Minibinder mutations against a tail assembly chaperone protein

The target is a tail assembly chaperone protein.

Target sequence: MENKKIVSIQDLIKNKEAIQERKNKLYDIEIPNFGVVTVKQPTMGLVAEATKMDDGGDQYLIYESFVEPKLKDSALLKAYECSEPTDIVNKIFKAGEIAFISKAIMSCAGYGNDLKFKLHDELKN

Starting binder sequence: RREREERRARRRLRQLRDILSEGEAYLGSPPFRRSFERRAAFIRAVGDPELDREFREVKEEILRRLQ

The two are predicted to dock like this:
């Protein structure tokens, strides 16, 4: 299933576990002058929900995708005096960091990735 | 439209259930209590009987934990 290999039905069947596991991988994001955080890949449903929000979509995406530190932690939300749970994102991160982190989370699920595509040429492949 | 308000209300209800599962520290905070009242008003304004029932169940559990 690596780069430049033509994918077949047999590859999908043989490598089912690896193919499904890559969708569960966690990602680390290094935030300059802050530290490293761990996120999970958003589902298509989460992304669609976040993009439909009038405002706060980035905060919602981040809030739901963080694995470490756990932004849903009750003591954390209390310590930062959050009126809404997703307020925690605005309380911890700078505006530019929020945009960057949101983009990185979406990239983990393949959104906006550089994909190469070309016209199919059976003589070559 | 009504569908968008129902989706928004269900999202907020899911968030309340998540918070409830994460422990009691935040449930008792003044900022949360004020937000909870606004959330309650919003859910009631949607007027969906199923949402009202689900919200009552969450509210009762929160009150039980804050005793």
């Amino acid at each position: 299933m690596e780069n430049k290999k033509i994918v077949s039905i047999q590859d999908l069947i043989k490598n089912k576990e690896a193919i499904q596991e890559r969708k569960n991988k966690l990602y680390d994001i290094e935030i300059p002058n802050f530290g490293v955080v761990t996120v999970k890949q958003p589902t298509m449903g989460l992304v669609a929900e976040a993009t439909k929000m009038d405002d706060g979509g980035d905060q919602y995406l981040i809030y739901e995708s963080f694995v470490e530190p756990k932004l849903k932690d009750s003591a954390l939300l209390k310590a930062y005096e959050c009126s809404e749970p997703t307020d925690i994102v605005n309380k911890i991160f700078k505006a530019g960091e929020i945009a960057f982190i949101s983009k990185a989370i979406m990239s983990c699920a393949g959104y906006g990735n550089d994909l190469k595509f070309k016209l199919h040429d059976e003589l070559k492949n | 439209r009504r569908e968008r308000e129902e989706r928004r209300a269900r999202r907020r209800l899911r968030q309340l259930r998540d918070i409830l599962s994460e422990g009691e520290a935040y449930l008792g905070s003044p900022p949360f209590r004020r937000s909870f009242e606004r959330r309650a008003a919003f859910i009631r304004a949607v007027g969906d009987p199923e949402l009202d029932r689900e919200f009552r169940e969450v509210k009762e559990e929160i009150l039980r934990r804050l005793q």

All structures and binding changes described here are computed predictions, not experimental observations.

The starting binder is the first reference, and the first mutant carries Y26W. Binder Y26, in the loop after helix 1, rests against target S74, L77 and C82. It hydrogen bonds to the backbone of target C82 and S83, and its own backbone bonds to S74. In a word, the prediction for Y26W is worse, and by a wide margin. The mutant has no reliable bound pose, so contacts cannot explain the loss. The larger ring may be hard to seat with the rest of the binder as it stands.

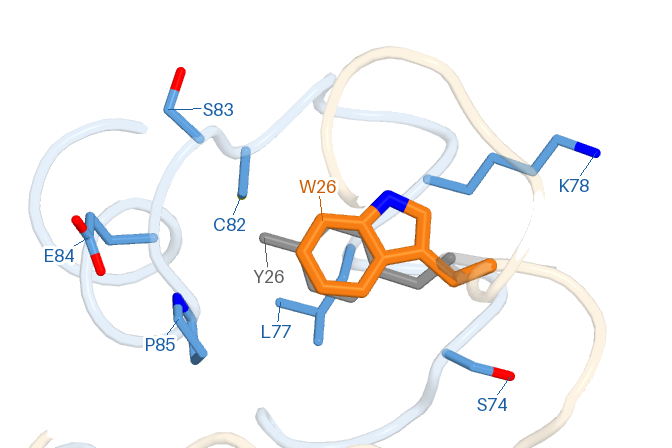
Y26W beside target S74, L77, K78 and C82 to P85, with the old side chain gray, the new one orange and target residues blue. Only one of the repeated predictions is pictured each time, with dashes for its possible hydrogen bonds; the text follows the consensus of the predictions, so the two can differ.

The next mutant combines I19A and E24P. Binder I19, on helix 1, lies against target P85, while loop residue E24 only grazes target S74. This binder is expected to bind far less avidly than the reference. The model cannot place it with confidence. Alanine removes hydrophobic bulk and proline restricts the loop backbone, and either could be responsible.

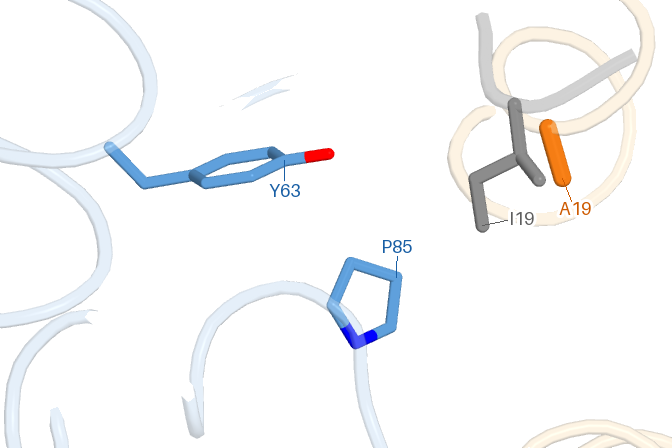
I19A overlaid on the reference pose, with target Y63 and P85.

Q15Y, I19K and E22P come together. Binder Q15 brushes target Y60 and T86, I19 meets P85, and loop residue E22 forms a salt bridge with target K70 while leaning on K72. Relative to the reference, the mutations make a much poorer predicted binder. No dependable pose emerges. Losing an acid and adding a lysine near two target lysines is plausibly costly, though the three effects cannot be separated.

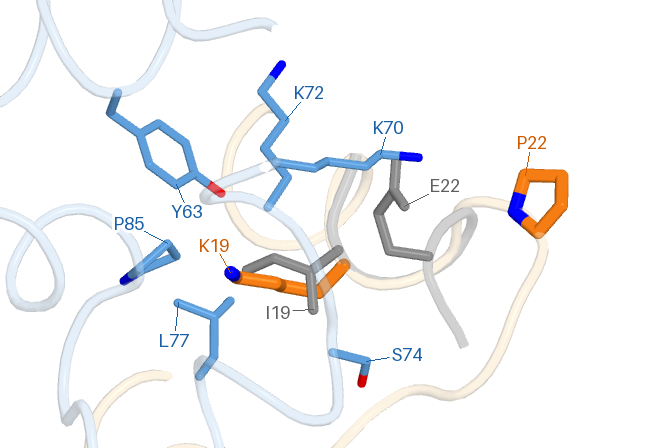
E22P and I19K overlaid on the reference pose, with target Y63, K70, K72, S74, L77 and P85.

G23S changes a loop glycine whose backbone hydrogen bonds to target S74. In models of the complex, the mutant binds far less favorably than the reference. Its placement is uncertain. Glycine allows backbone angles that other residues resist, and the loop may need that freedom to reach S74.

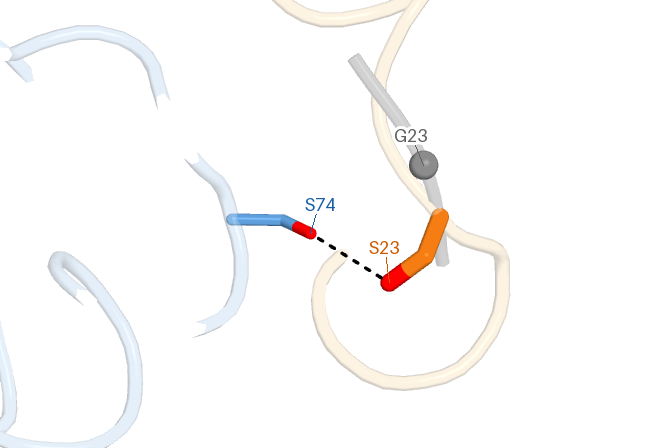
G23S with target S74.

E22K reverses the charge of the binder residue that pairs with target K70 and lies along K72. Following this mutation, the binder is predicted to bind much less tightly. There is no trustworthy pose to inspect, but the likely cause is that attraction to the target lysines has become repulsion.

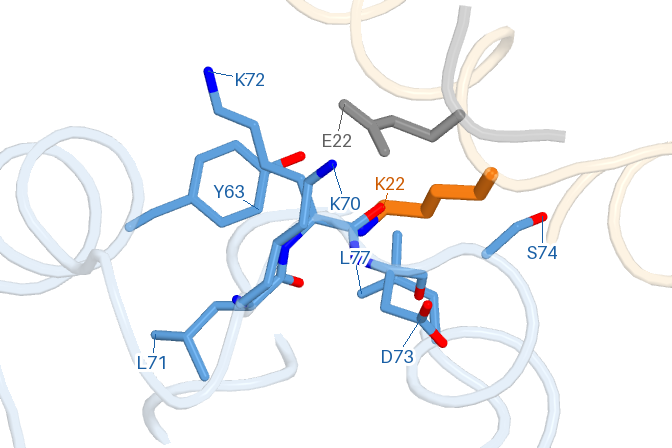
E22K overlaid on the reference pose, with target Y63, K70 to S74 and L77.

A25Y replaces a loop alanine that sits against target S74 and hydrogen bonds to it through the backbone. The mutant's modelled grip is far looser than before. It finds no convincing pose, perhaps because a tyrosine ring does not fit where the loop runs so close to the target.

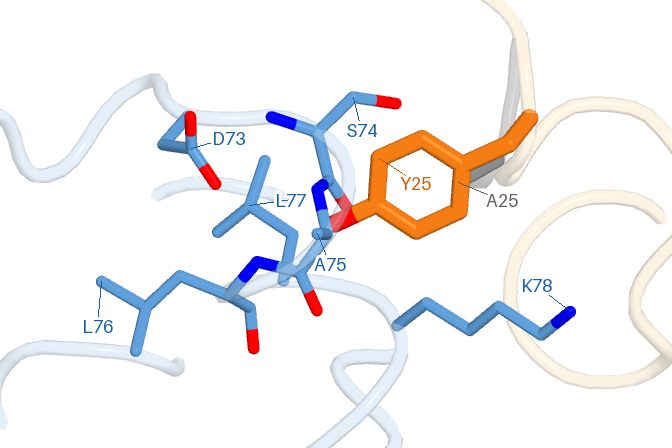
A25Y overlaid on the reference pose, with target D73 to K78.

E22R puts arginine in place of the binder glutamate facing target K70 and K72. Put briefly, the prediction is far worse. The complex is again unresolved. Arginine's longer reach and extra hydrogen bond donors do not rescue it, which suggests that positive charge itself suits this site poorly.

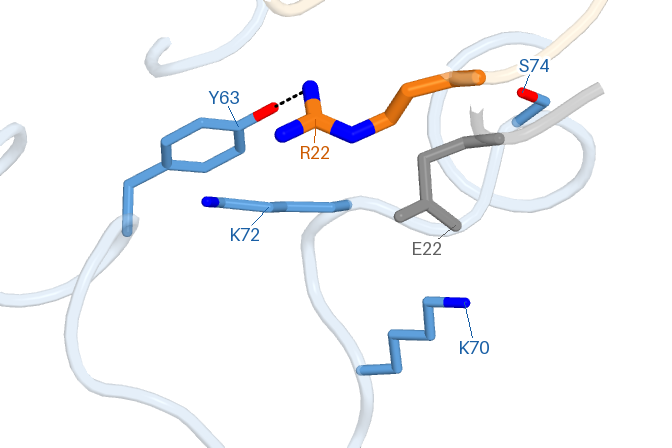
E22R with target Y63, K70, K72 and S74.

R11N, P31E and S35Y span two binder helices. R11, on helix 1, forms a salt bridge with target E49 and lies across M53 and Y60. On helix 2, P31 rests on target E81, and S35 hydrogen bonds to target E84 and the S83 backbone. The mutant is predicted to bind far less avidly than the reference. Without a reliable pose, the candidate causes are a lost salt bridge, a new acid beside target E81 and crowding at binder position 35.

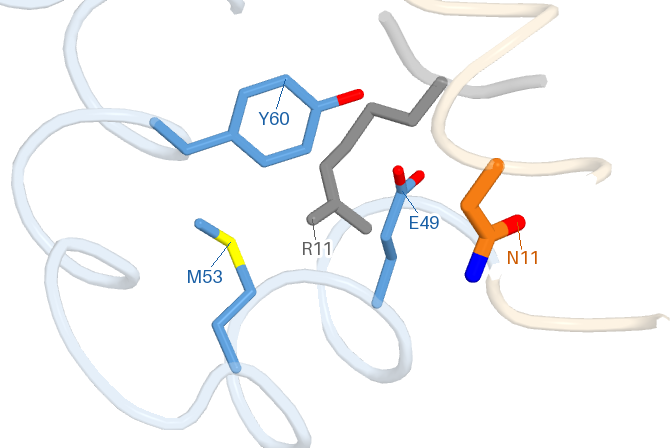
R11N with target E49, M53 and Y60.

S35G removes the binder side chain at the position that hydrogen bonds to target S83 and E84. Relative to the reference, it makes a better predicted binder, and it is carried forward. G35 hardly meets either residue, but binder R38 gains a hydrogen bond to S83. Clearing this spot may let helix 2 settle more comfortably against the target loop, outweighing the serine's lost bonds.

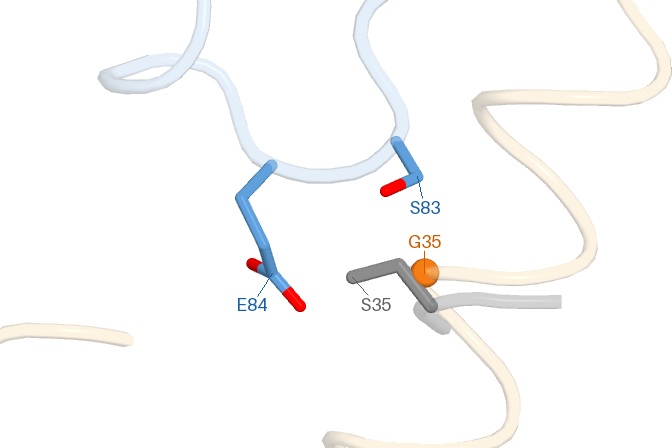
S35G with target S83 and E84.

R4K, I19A and E22A are made on the new reference. Binder R4 only skims target D54, I19 contacts P85, and E22 engages K70 and K72. In the modelled complex, this mutant binds far less favorably. Binder K4 gains a salt bridge with target D54, A22 touches S74, and binder D18 now lies against K72. However, A19 has no stable contact and the bridge to K70 is gone. The losses near the binder loop probably outweigh a new ion pair at the far end of helix 1.

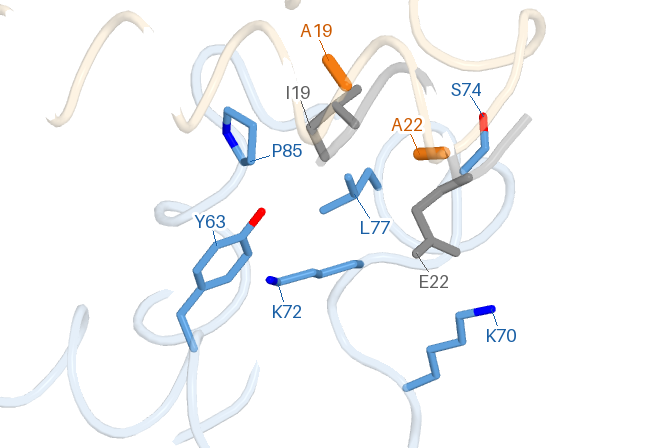
E22A and I19A with target Y63, K70, K72, S74, L77 and P85.

Y26W is next paired with R39N, in the binder carrying G35. Here Y26 contacts target S74, L77 and C82, and R39, on helix 2, forms a salt bridge with target E84. Following these mutations, the binder is expected to bind more tightly, and it becomes the reference. W26 keeps the tyrosine's contacts and also covers target K78, S83, E84 and P85, while N39 hydrogen bonds to E84. The broader ring plausibly buries more surface. Since Y26W alone fares so badly in the starting binder, its value seems to depend on G35, N39 or both, whose smaller side chains face the same stretch of target.

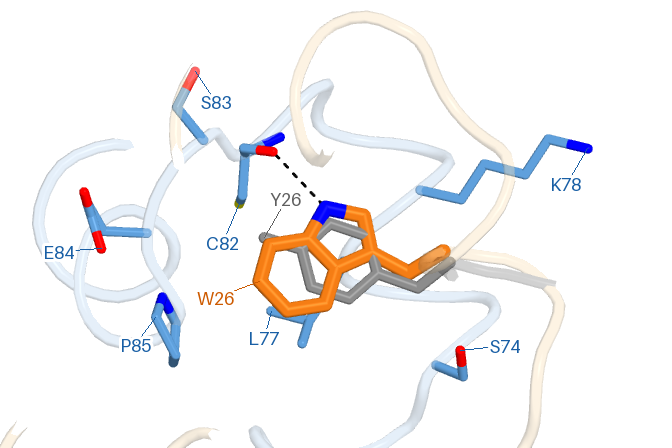
Y26W with target S74, L77, K78 and C82 to P85.

R1S, Q15L and S29T follow. Binder R1 has no lasting target contact, Q15 now rests on target Y60, and loop residue S29 just reaches target K78. The mutant's predicted grip is tighter than before, and all three mutations pass into the reference. L15 lies against both target Y60 and Y63, T29 settles on K78, and S1 stays free. Binder I19 trades target P85 for L77, A25 picks up target A75, and D18 loses its salt bridge to target K72. Better nonpolar packing by leucine and the threonine methyl group is a reasonable explanation, but no mutation is tested alone.

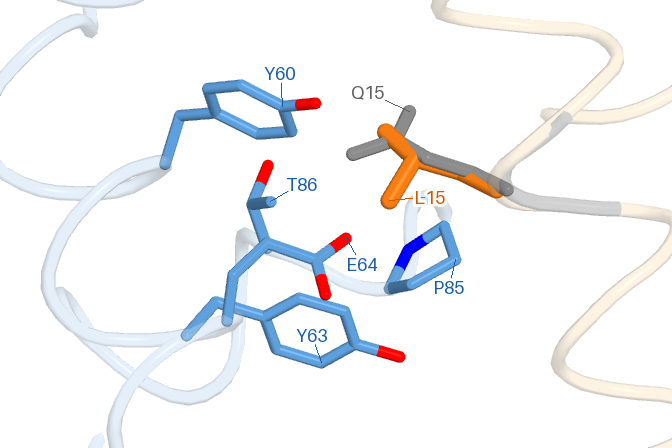
Q15L with target Y60, Y63, E64, P85 and T86.

G35D adds an acidic side chain where the binder glycine lightly touches target S83 and E84. In short, the computed result is much worse. No clear pose is found. Aspartate probably both crowds the spot and repels E84, consistent with glycine being preferred to serine.

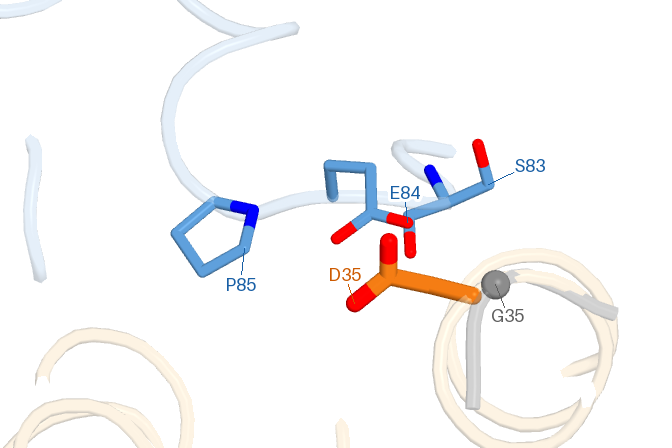
G35D overlaid on the reference pose, with target S83, E84 and P85.

R44K and I62V alter binder residues on helices 2 and 3, neither in steady contact with the target. This binder is predicted to bind about as avidly as the reference, which stays unchanged. The new residues make no stable target contacts either, so these conservative swaps presumably leave the interface alone.

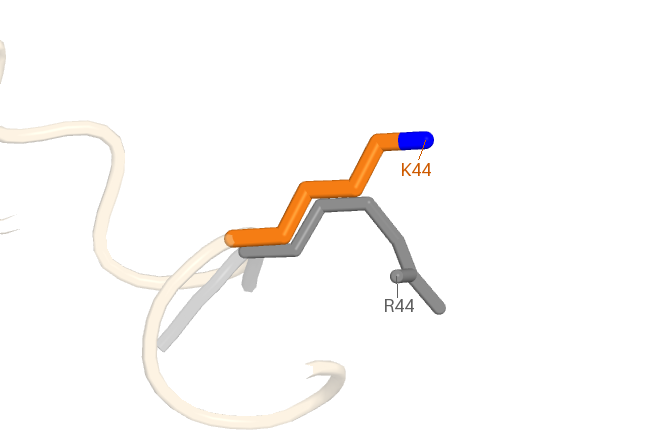
R44K, with no target residue close enough to draw.

Another mutant combines E22D, E24L and N39Q. Binder E22 pairs with target K70, leans on K72 and shares a backbone hydrogen bond with S74. Binder E24 grazes S74, and N39 bonds to target E84. Relative to the reference, the mutations make a poorer predicted binder. D22 keeps only the salt bridge, L24 remains peripheral, and Q39 loses hold of E84, as does the salt bridge from binder R38. Side chain length may matter at 22, 39 or both, since each swap preserves the functional group yet sheds contacts.

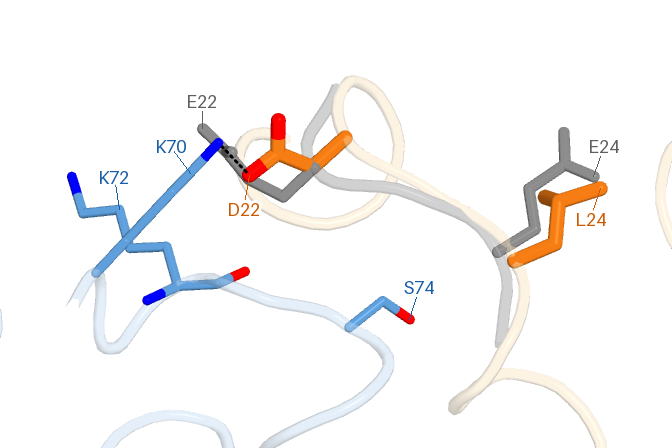
E22D and E24L with target K70, K72 and S74.

R4Y and G23Y replace the binder arginine that skims target D54 and the glycine whose backbone bonds to target S74. In models of the complex, the mutant binds far less favorably than the reference. It cannot be placed reliably. The result with G23S makes loss of the glycine the likelier cause, although R4Y may contribute.

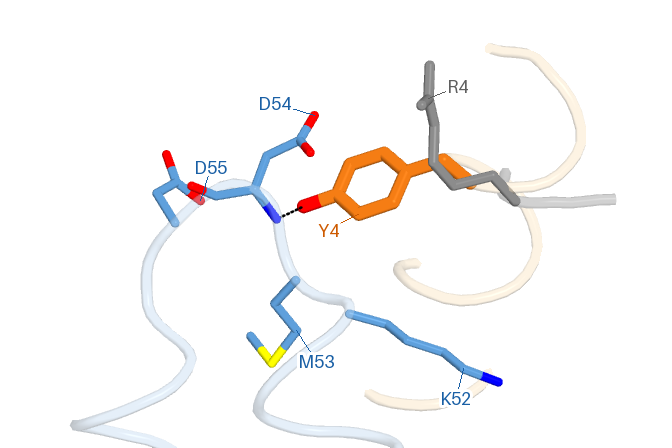
R4Y with target K52, M53, D54 and D55.

I19F is tried with E24R. Binder I19 now sits against target K72 and L77, while E24 still makes only glancing contact with S74. Following these mutations, the binder is predicted to bind less tightly, and the reference stands. F19 keeps both contacts and adds S74, and R24 stays marginal, but binder E22 loses its backbone hydrogen bond to S74. The bulkier ring may nudge the loop out of position, or the added positive charge may be unwelcome near the target's lysines.

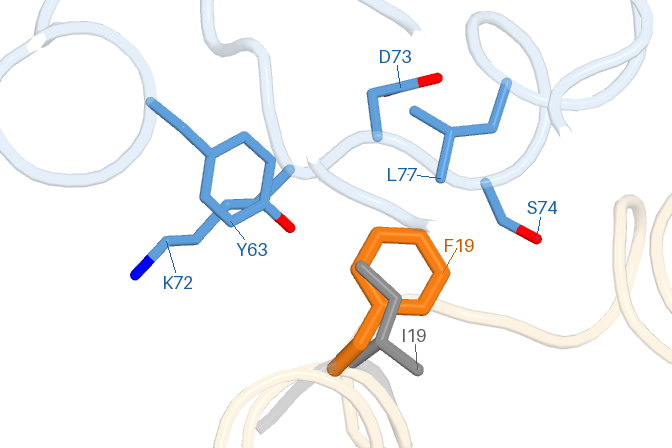
I19F with target Y63, K72, D73, S74 and L77.

The best design overall carries R1S, Q15L, Y26W, S29T, S35G and R39N. It is predicted to bind far better than the starting binder, with a confidently modelled interface.

Final binder sequence: SREREERRARRRLRLLRDILSEGEAWLGTPPFRRGFERNAAFIRAVGDPELDREFREVKEEILRRLQ

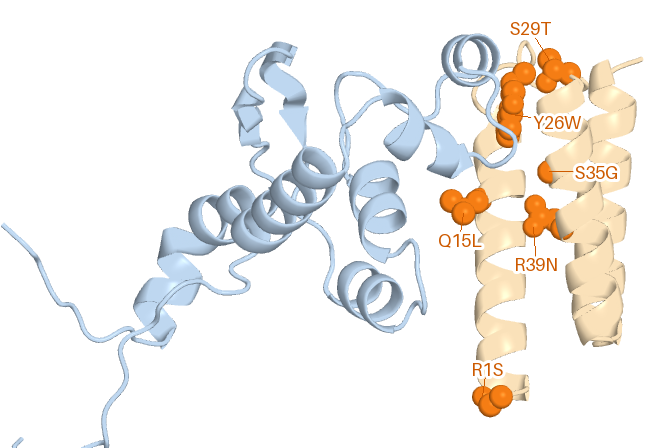
The final complex, with the target pale blue, the binder pale orange and side chains that differ from the start as orange spheres.

The predictions favor a binder whose loop fits closely around target S74, with backbone hydrogen bonds from binder positions 22, 23, 25 and 26. That means glutamate at 22 to meet target K70 and K72, glycine at 23 and a small residue such as alanine at 25. Tryptophan at 26 spreads across target L77, K78 and C82 to P85, but is favored only in the company of G35 and N39. On helix 2, glycine at 35 leaves room while binder R38 and N39 engage target S83 and E84, and P31 rests on E81. On helix 1, the best design uses leucine at 15 against target Y60 and Y63, isoleucine at 19 against K72 and L77, and arginines at 11 and 14 to pair with E49, though none of these is tested in isolation.

The predictions argue against positive charge at binder position 22, a side chain at 23, a bulky ring at 25 and an acid at 35. Less directly, mutants with several changes warn against shortening E22, resizing I19 or adding bulk at 35. An extra contact elsewhere is unlikely to pay for loosening the loop's hold on target K70 to S74.